# Improving a Minibinder Against a Peptidase S24/S26 Domain Protein, Step by Step

The target is a Peptidase S24/S26A/S26B/S26C domain-containing protein from Bacteroidales bacterium, and the sequence shown may be only one domain of it. This broad family includes signal peptidases and LexA-like repressors.

Target sequence: MAKTIIKDKAVMMEEIRTLISEGKTVSLTVKGNSMNPFMVHLRDQITLGPWTDEDIRPGTVALVKDIRGNYLIHRIIRRDPATVALLGDGNIGMTETATMDNIIGIMVSITRKGRTVTSHSACWRIYSFLWHILTPVRRYPLGLWRRLNADKVFDFTNAK

The binder meets the target along its N-terminal strand (A2 to T4) and the loop after it (I5 to D8), one face of the helix holding M12, E15 and L19, and a second edge running from K24 to T29, with L42 and P50 nearby. The site mixes greasy patches with lysines, one acidic residue (E15) and exposed backbone.

The binder is a 76-residue minibinder. Every structure and every outcome below is a computer prediction, not a laboratory measurement.

Starting binder sequence: GVYIRPTPDGGIEIDATAEDLERQPPPTVEPIPGYRPVVSVNPPLNPDDDTWVVVVEFFNIDDEDDYRPYLDTVTR

Co-folded model of the target and the binder:
């Protein structure tokens, strides 16, 4: 069990995989913009937990190791027999693919400013459904949201 | 439950219960100068499981990309 500061992202994610496989949940602070507007950099915390086959469907947000070896937390948009396709809520057309055995955990709740909303809540389910339906045209509401909320969008060009 | 409290040297003490302090020393996470800690504690899903997950995320006050997580478990 790790008691030291973990500096390697891959080591951290594999420790999370181990904990979730043991029936634990893990909470992390959101980093990045790929799940805008649903999740905001350094504002939100998410809780990841164990999953069963019934959980893995379009709309589920999951931490995965994709087929290219990258770790990401994105929304499942399609399920095939052995794989899932994922798209970040803040991404337009760059999808990812992960095998079922590389689904590390699913997002079961989000905590924002001390308030926690679970994946079973009506507002979570309504948002997830609407954003999925809007995928072909999401660039317009997403672009508007980012202009109106520029202070919430992390600028990677100056991050060192 | 699990309790989180500051230590006199500016660190964070993570404790399962007050009773546990007398049987074994609690785990502590030492402060890192220039970093702000964010702590989360998650109870086990299975009530027969006595192990809690602790994550401490250290964020550099001056550099948003400098992120140092710490994961551990605490048995109550």
């Amino acid at each position: 069990m790790a008691k030291t500061i973990i500096k390697d992202k891959a080591v951290m994610m594999e420790e999370i995989r181990t904990l979730i496989s043991e029936g634990k949940t893990v909470s992390l602070t959101v980093k990045g913009n790929s799940m805008n507007p649903f999740m905001v950099h350094l504002r939100d915390q998410i809780t990841l937990g164990p999953w069963t086959d019934e959980d893995i469907r379009p709309g589920t947000v999951a931490l995965v190791k994709d087929i290219r070896g990258n770790y990401l937390i994105h929304r499942i948009i399609r399920r095939d027999p052995a794989t899932v396709a994922l798209l970040g809520d803040g991404n337009i057309g760059m999808t990812e693919t992960a095998t079922m055995d590389n689904i590390i955990g699913i997002m079961v709740s989000i905590t924002r400013k001390g308030r926690t909303v679970t994946s079973h809540s009506a507002c979570w389910r309504i948002y997830s459904f609407l954003w999925h339906i809007l995928t072909p045209v999401r660039r317009y509401p997403l672009g508007l949201w980012r202009r109106l909320n520029a202070d919430k969008v992390f600028d990677f060009t100056n991050a060192k | 439950g699990v309790y989180i409290r500051p230590t006199p040297d500016g660190g964070i003490e993570i404790d399962a219960t007050a009773e546990d302090l007398e049987r074994q020393p609690p785990p502590t996470v030492e402060p890192i100068p220039g970093y702000r800690p964010v702590v989360s504690v998650n109870p086990p899903l299975n009530p027969d499981d006595d192990t809690w997950v602790v994550v401490v995320e250290f964020f550099n006050i001056d550099d948003e990309d400098d992120y140092r997580p710490y994961l551990d478990t605490v048995t109550r």

In the starting model, binder strand 5 (Y67 to D72) lies along the target's N-terminal segment and helix, while strands 3 and 4 cover the K24 to T29 edge. Each step changes the parent sequence, meaning the best design so far. A change is carried forward only if it improves the prediction.

## 1. V38L + V53A + D72N

Together, these three changes are predicted to weaken binding strongly, so the parent sequence stays. In the parent, V38 (strand 3) grazes the target's T29 and Q45, V53 (strand 4) rests on L19 and K24, and D72 (strand 5) forms a salt bridge with K3. The variant has no reliable modelled placement, so its contacts cannot be compared. Losing the charge at 72 may contribute, but the three effects cannot be separated.

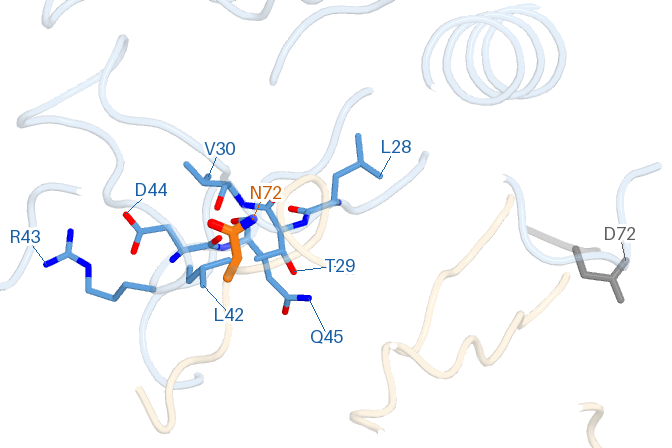
Close-up of D72N, with the old side chain in gray, the new one in orange and target residues L28, T29, V30, L42, R43, D44 and Q45 in blue. In every panel, a dashed line is a polar contact in that particular model; the description keeps to bonds found in a majority of the models.

## 2. F58A + F59E + L71I

This trio scores far below the parent sequence and is dropped. F59 (strand 4) sits against the target's T29 and L42, and L71 (strand 5) against I6 and M12, while neighboring F58 has no lasting contact. The new complex cannot be placed with confidence. A likely contributor is F59E, which puts a negative charge where an aromatic ring met L42, though no single change can be blamed.

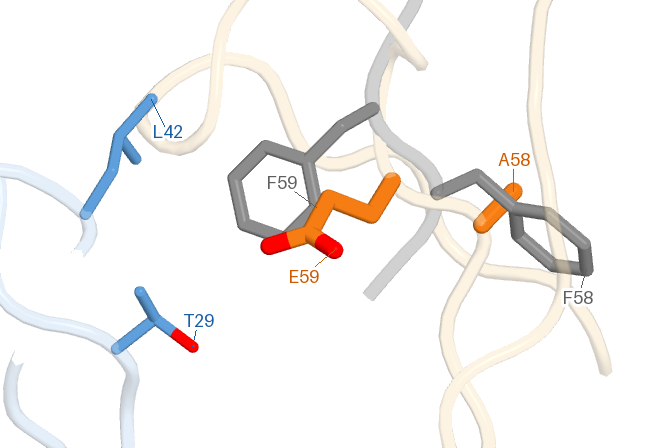
Close-up of F59E and F58A, with target residues T29 and L42.

## 3. L71R

The single change L71R is predicted to be very harmful, and the parent sequence is kept. L71 lies in strand 5, against the target's I6 and M12. With arginine there, the model loses its clear binding arrangement. Because nothing else changes, the effect belongs to this position: a long, charged side chain probably suits this greasy contact poorly.

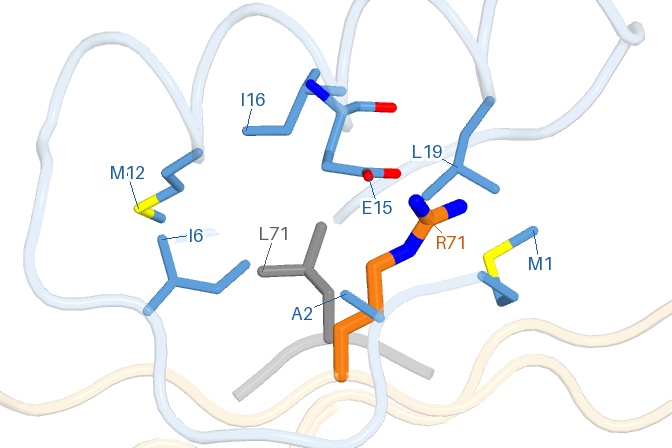
Close-up of L71R, with target residues M1, A2, I6, M12, E15, I16 and L19.

## 4. F59T

Changing F59 to threonine is predicted to make the design bind much more weakly, so it is not adopted. The strand 4 phenylalanine covers the target's T29 and L42, and the variant yields no trustworthy complex. Threonine is smaller, more polar and has no ring, so it probably cannot replace that hydrophobic cover.

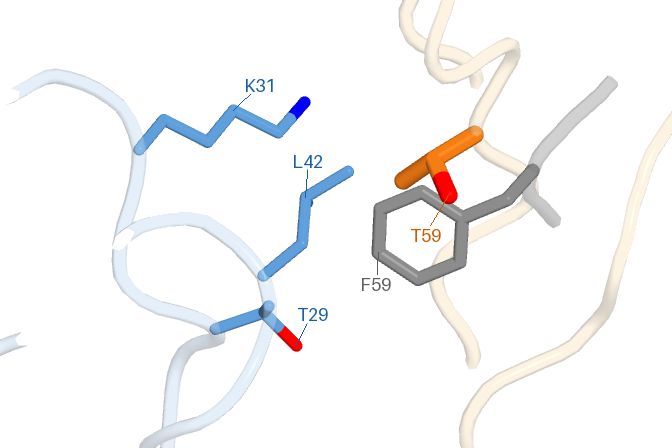
Close-up of F59T, with target residues T29, K31 and L42.

## 5. V38E + S40G + N42M

This strand 3 combination is predicted to bind far worse, and the parent sequence remains. The S40 side chain hydrogen-bonds to the backbone of the target's S27, and N42 hydrogen-bonds to T25 and S27. V38 only brushes T29 and Q45. The variant's pose is too uncertain to read, but glycine and methionine cannot make those side-chain hydrogen bonds, which may matter here. The separate contributions stay unknown.

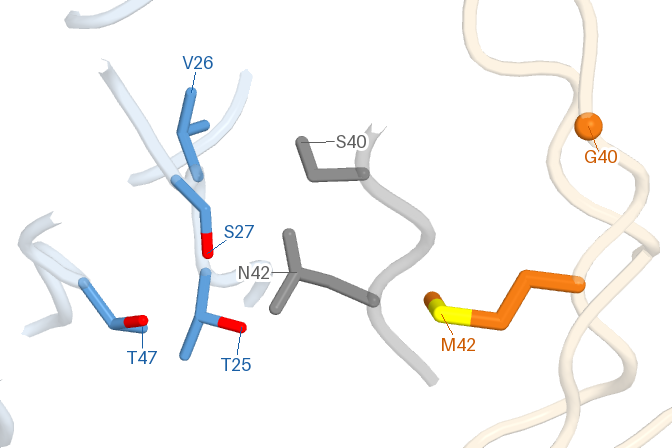
Close-up of N42M and S40G, with target residues T25, V26, S27 and T47.

## 6. I14L

I14L is predicted to strengthen binding, and L14 joins the parent sequence. Position 14, in strand 2, has no stable target contact as isoleucine and only a glancing one with M1 as leucine. Elsewhere, E13 now rests on M1 and D49 on K24, while E57 loses L28 and E64 loses its contacts with K31 and L42. This mixed exchange does not clearly explain the gain.

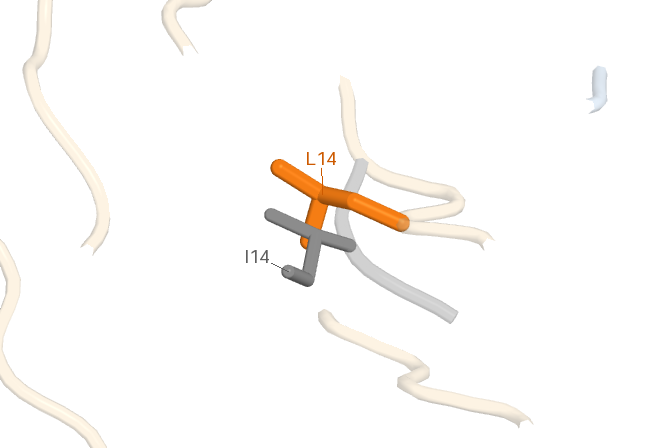
Close-up of I14L, with no target residue near enough to be drawn.

## 7. D9E + V55S + Y70W

The design carrying these three changes scores far below its parent and is set aside. D9 has no stable contact, V55 (strand 4) skims the target's M12, V26, S27 and L28, and Y70 (strand 5) lies on I5. No dependable complex is predicted. Serine is more polar than valine and tryptophan bulkier than tyrosine, so either could disturb the fit, but the test does not say which.

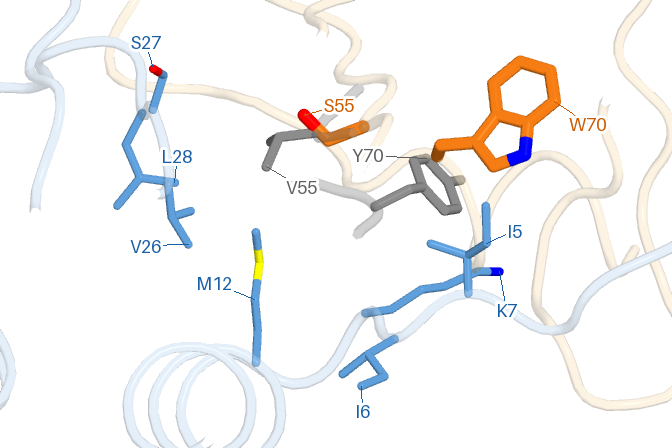
Close-up of V55S and Y70W, with target residues I5, I6, K7, M12, V26, S27 and L28.

## 8. L14N + V38N + E64M

This group is predicted to weaken binding greatly, leaving the parent sequence unchanged. L14 lightly meets the target's M1, V38 touches T29 and Q45 at the margin, and E64 (a loop residue) hydrogen-bonds to H41 and lies against F154. The variant cannot be positioned reliably. Two greasy side chains become polar and one acid becomes greasy, a mismatch that may explain the loss only as a group.

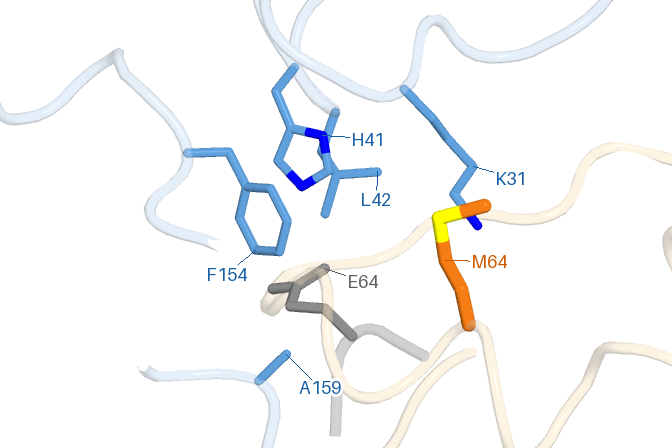
Close-up of E64M, with target residues K31, H41, L42, F154 and A159.

## 9. G10W + R36Y + N42S

Here too the combination is predicted to be strongly harmful, and it is not kept. This time the contacts can be read. W10 finds no lasting partner, just like G10, while Y36 gains the target's L42. S42 keeps hydrogen bonds to S27 but loses its contacts with T25. E13 also leaves M1, and V53 leaves K24. The shorter serine may reach less of this edge than asparagine, but the drop cannot be pinned on it.

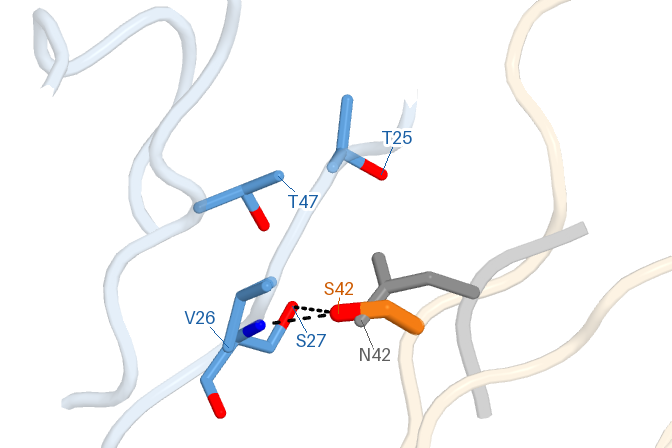
Close-up of N42S, with target residues T25, V26, S27 and T47.

## 10. G10L + R36L + D72N

These changes are predicted to make binding much worse, so the parent sequence stands. G10 has no stable contact, R36 just reaches the target's L42, and D72 now only skims K3. The model offers no confident arrangement for the variant. D72N removes a negative charge beside a lysine, but with two other changes present its share is unknown.

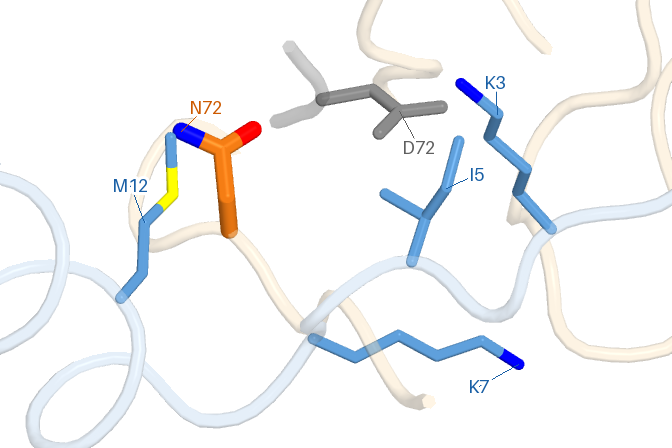
Close-up of D72N, with target residues K3, I5, K7 and M12.

## 11. Y70T

Alone, Y70T is predicted to weaken binding severely, and Y70 stays. This strand 5 tyrosine lies against the target's I5, and the threonine variant has no clear modelled pose. The loss of a large aromatic surface is a plausible reason in this sequence.

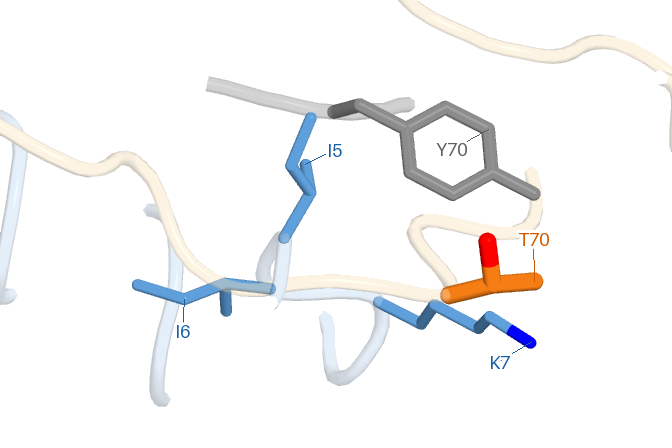
Close-up of Y70T, with target residues I5, I6 and K7.

## 12. Y70T + L71Y + D72V

With all three changes, the design is predicted to bind more tightly, and they enter the parent sequence together. T70 hydrogen-bonds to the backbone of the target's T4. Y71 reaches T4, I6, M12, E15 and L19, including a hydrogen bond to E15, and V72 rests on A2 and K3. D49 loses its salt bridge with K24. The added contacts probably outweigh that loss. Since Y70T fails alone, its value appears to depend on its neighbors.

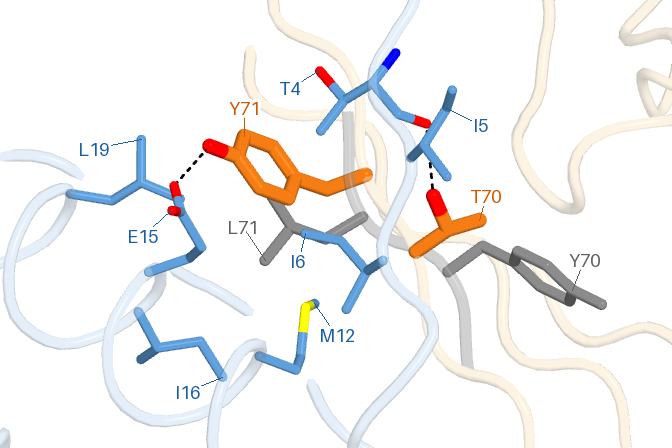
Close-up of L71Y and Y70T, with target residues T4, I5, I6, M12, E15, I16 and L19.

## 13. V53T

V53T scores below the parent sequence, a plain loss rather than a collapse, and is rejected. V53 in strand 4 rests on the target's L19 and K24; T53 only skims them and T25. The two side chains are similar in size, so threonine's added polarity is the likelier problem.

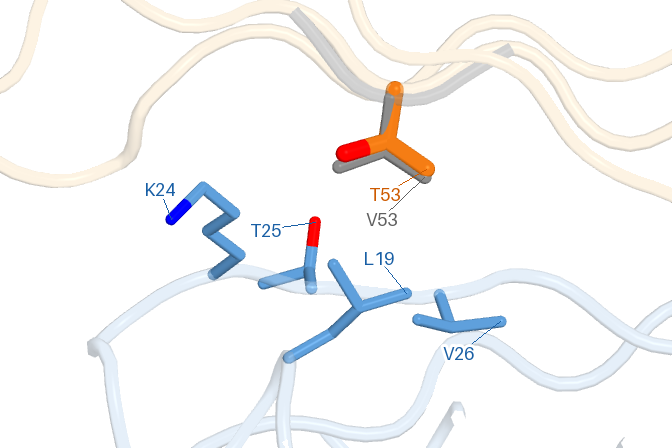
Close-up of V53T, with target residues L19, K24, T25 and V26.

## 14. L14W

L14W is predicted to be very harmful, and leucine is retained. L14 lightly touches the target's M1 and A2, whereas W14 holds no lasting contact. Other residues gain links to Q45, K24 and K31, so the contact changes alone do not account for the size of the drop. Tryptophan's bulk may simply be hard to accommodate in strand 2.

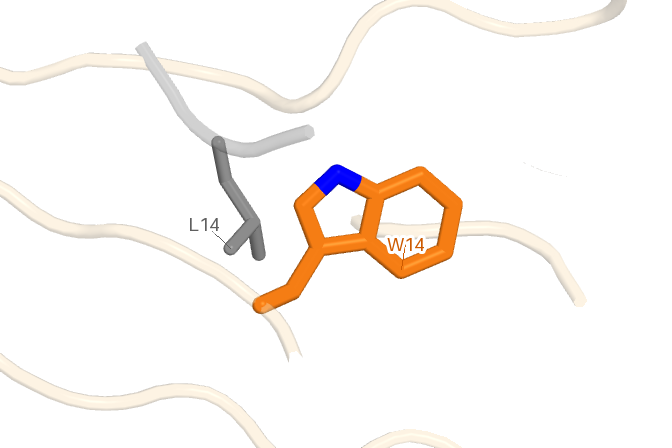
Close-up of L14W, with no target residue near enough to be drawn.

## 15. P69G

Replacing P69 with glycine is predicted to improve binding, and G69 is carried forward. The strand 5 proline lies on the target's M12; glycine gives that up but forms a backbone-to-backbone hydrogen bond with K7. G10 and I12 gain similar bonds with I6 and T4, while Y71 loses M12 and its hydrogen bond to E15. Glycine's freer backbone may allow this closer strand-like pairing.

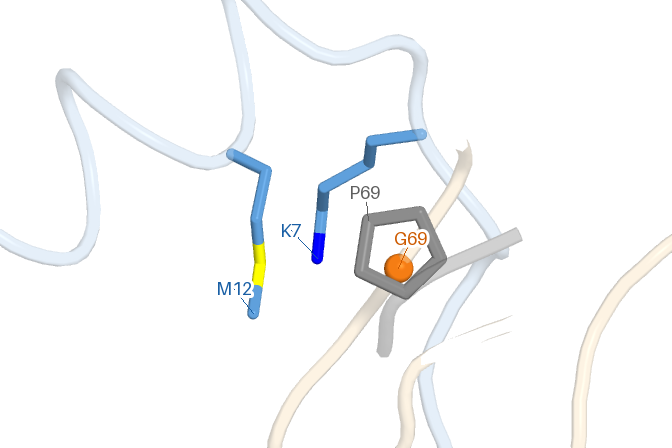
Close-up of P69G, with target residues K7 and M12.

## 16. E57T + D65L + Y71I

This combination is predicted to bind much more weakly, so none of it is kept. E57 (strand 4) hydrogen-bonds to the target's T29 and lies on L28, but T57 only grazes M12. L65 gains K31 and F156. I71 keeps L19 and adds I16, but loses T4 and E15. The shorter, uncharged T57 gives up the most contacts, though the result belongs to all three changes.

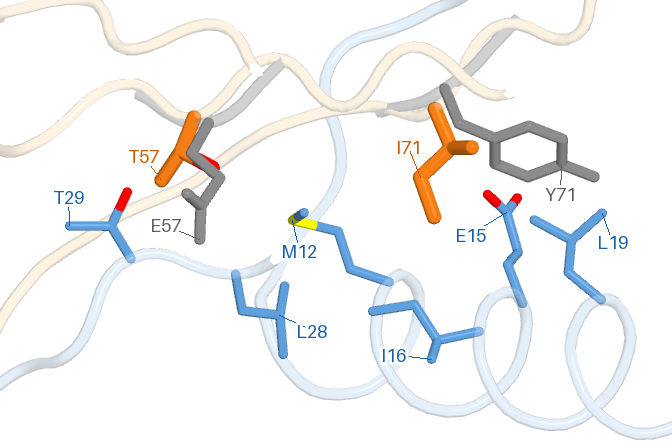
Close-up of Y71I and E57T, with target residues M12, E15, I16, L19, L28 and T29.

## 17. E13K + Y71H + V72F

This trio is predicted to be helpful, and all three changes join the parent sequence. K13 (strand 2) keeps E13's contacts with the target's M1 and K3. H71 loses a backbone hydrogen bond to T4 but gains one to E15, and F72 covers A2, K3 and T4. The larger, greasy phenylalanine and the polar histidine beside an acid both look suitable, but their shares cannot be divided.

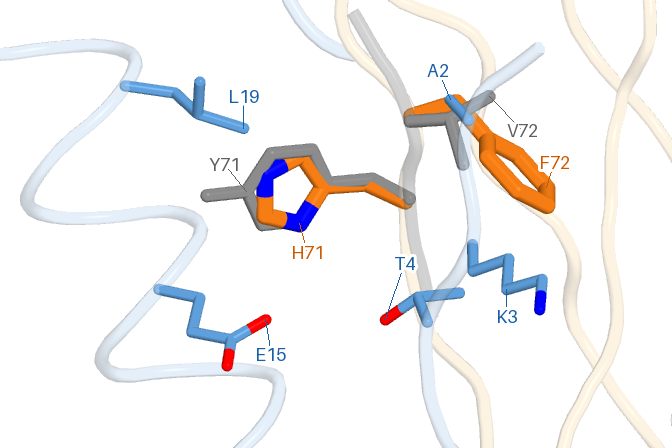
Close-up of Y71H and V72F, with target residues A2, K3, T4, E15 and L19.

## 18. T70Y + H71L + F72V

These strand 5 changes are predicted to weaken binding strongly, and the parent sequence is unchanged. Y70 lies on the target's I5 but loses T70's hydrogen bonds to T4 and the I5 backbone. L71 meets more greasy residues but loses the hydrogen bond to E15, and V72 keeps only K3. I12 also loses its contacts with T4 and I6. Lost polar pairing is a plausible cause for the group as a whole.

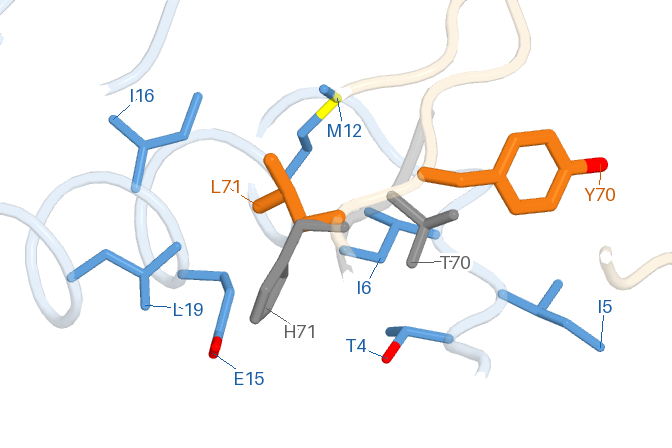
Close-up of H71L and T70Y, with target residues T4, I5, I6, M12, E15, I16 and L19.

## 19. F58A

F58A is predicted to be harmless, scoring about level with its parent, so F58 is kept. Both F58 and A58 rest on the target's I6, and the variant also gains small contacts at I32, R68 and T70. In this sequence, the large ring seems to add little that alanine lacks.

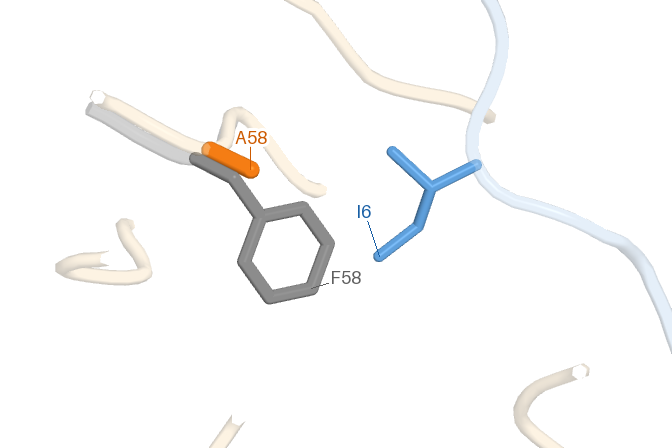
Close-up of F58A, with target residue I6.

## The final design

The best design is the parent sequence left after step 17. It differs from the start by E13K, I14L, P69G, Y70T, L71H and D72F, and is predicted to bind far better, with a confident modelled interface.

Final binder sequence: GVYIRPTPDGGIKLDATAEDLERQPPPTVEPIPGYRPVVSVNPPLNPDDDTWVVVVEFFNIDDEDDYRGTHFTVTR

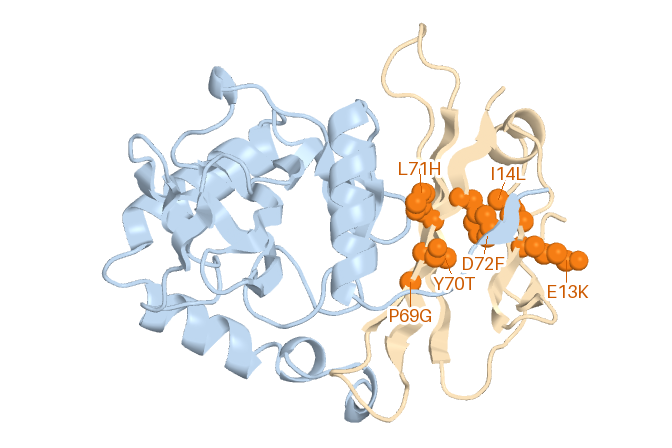
The whole final complex, with the target in pale blue, the binder in pale orange and the side chains that differ from the start as orange spheres.

## What this target wants from a binder

The predictions favor a binder whose strand 5 pairs closely with the target's N-terminal segment. Glycine at 69 is the clearest single gain there. Threonine at 70 works alongside suitable neighbors at 71 and 72, but not by itself in the earlier sequence. Position 71 accepts tyrosine or histidine near E15, whereas arginine fails alone in the original setting. At 72, phenylalanine covers A2, K3 and T4 in the best design, but it arrived with other changes.

On the other edge, position 59 favors a large aromatic side chain over T29 and L42, and position 53 favors valine over threonine against L19 and K24. S40, N42 and E57 supply hydrogen bonds to S27, T25 and T29. Their replacements fail only within groups, so keeping them is sensible rather than proven. Position 14 favors leucine over isoleucine and does not tolerate tryptophan, while F58 can shrink to alanine at little predicted cost.

The main things to avoid are polar replacements at 53 and 59, arginine at 71, and excess bulk at 14. It also pays to treat 70, 71 and 72 as a connected set, because a change that fails alone can succeed in company.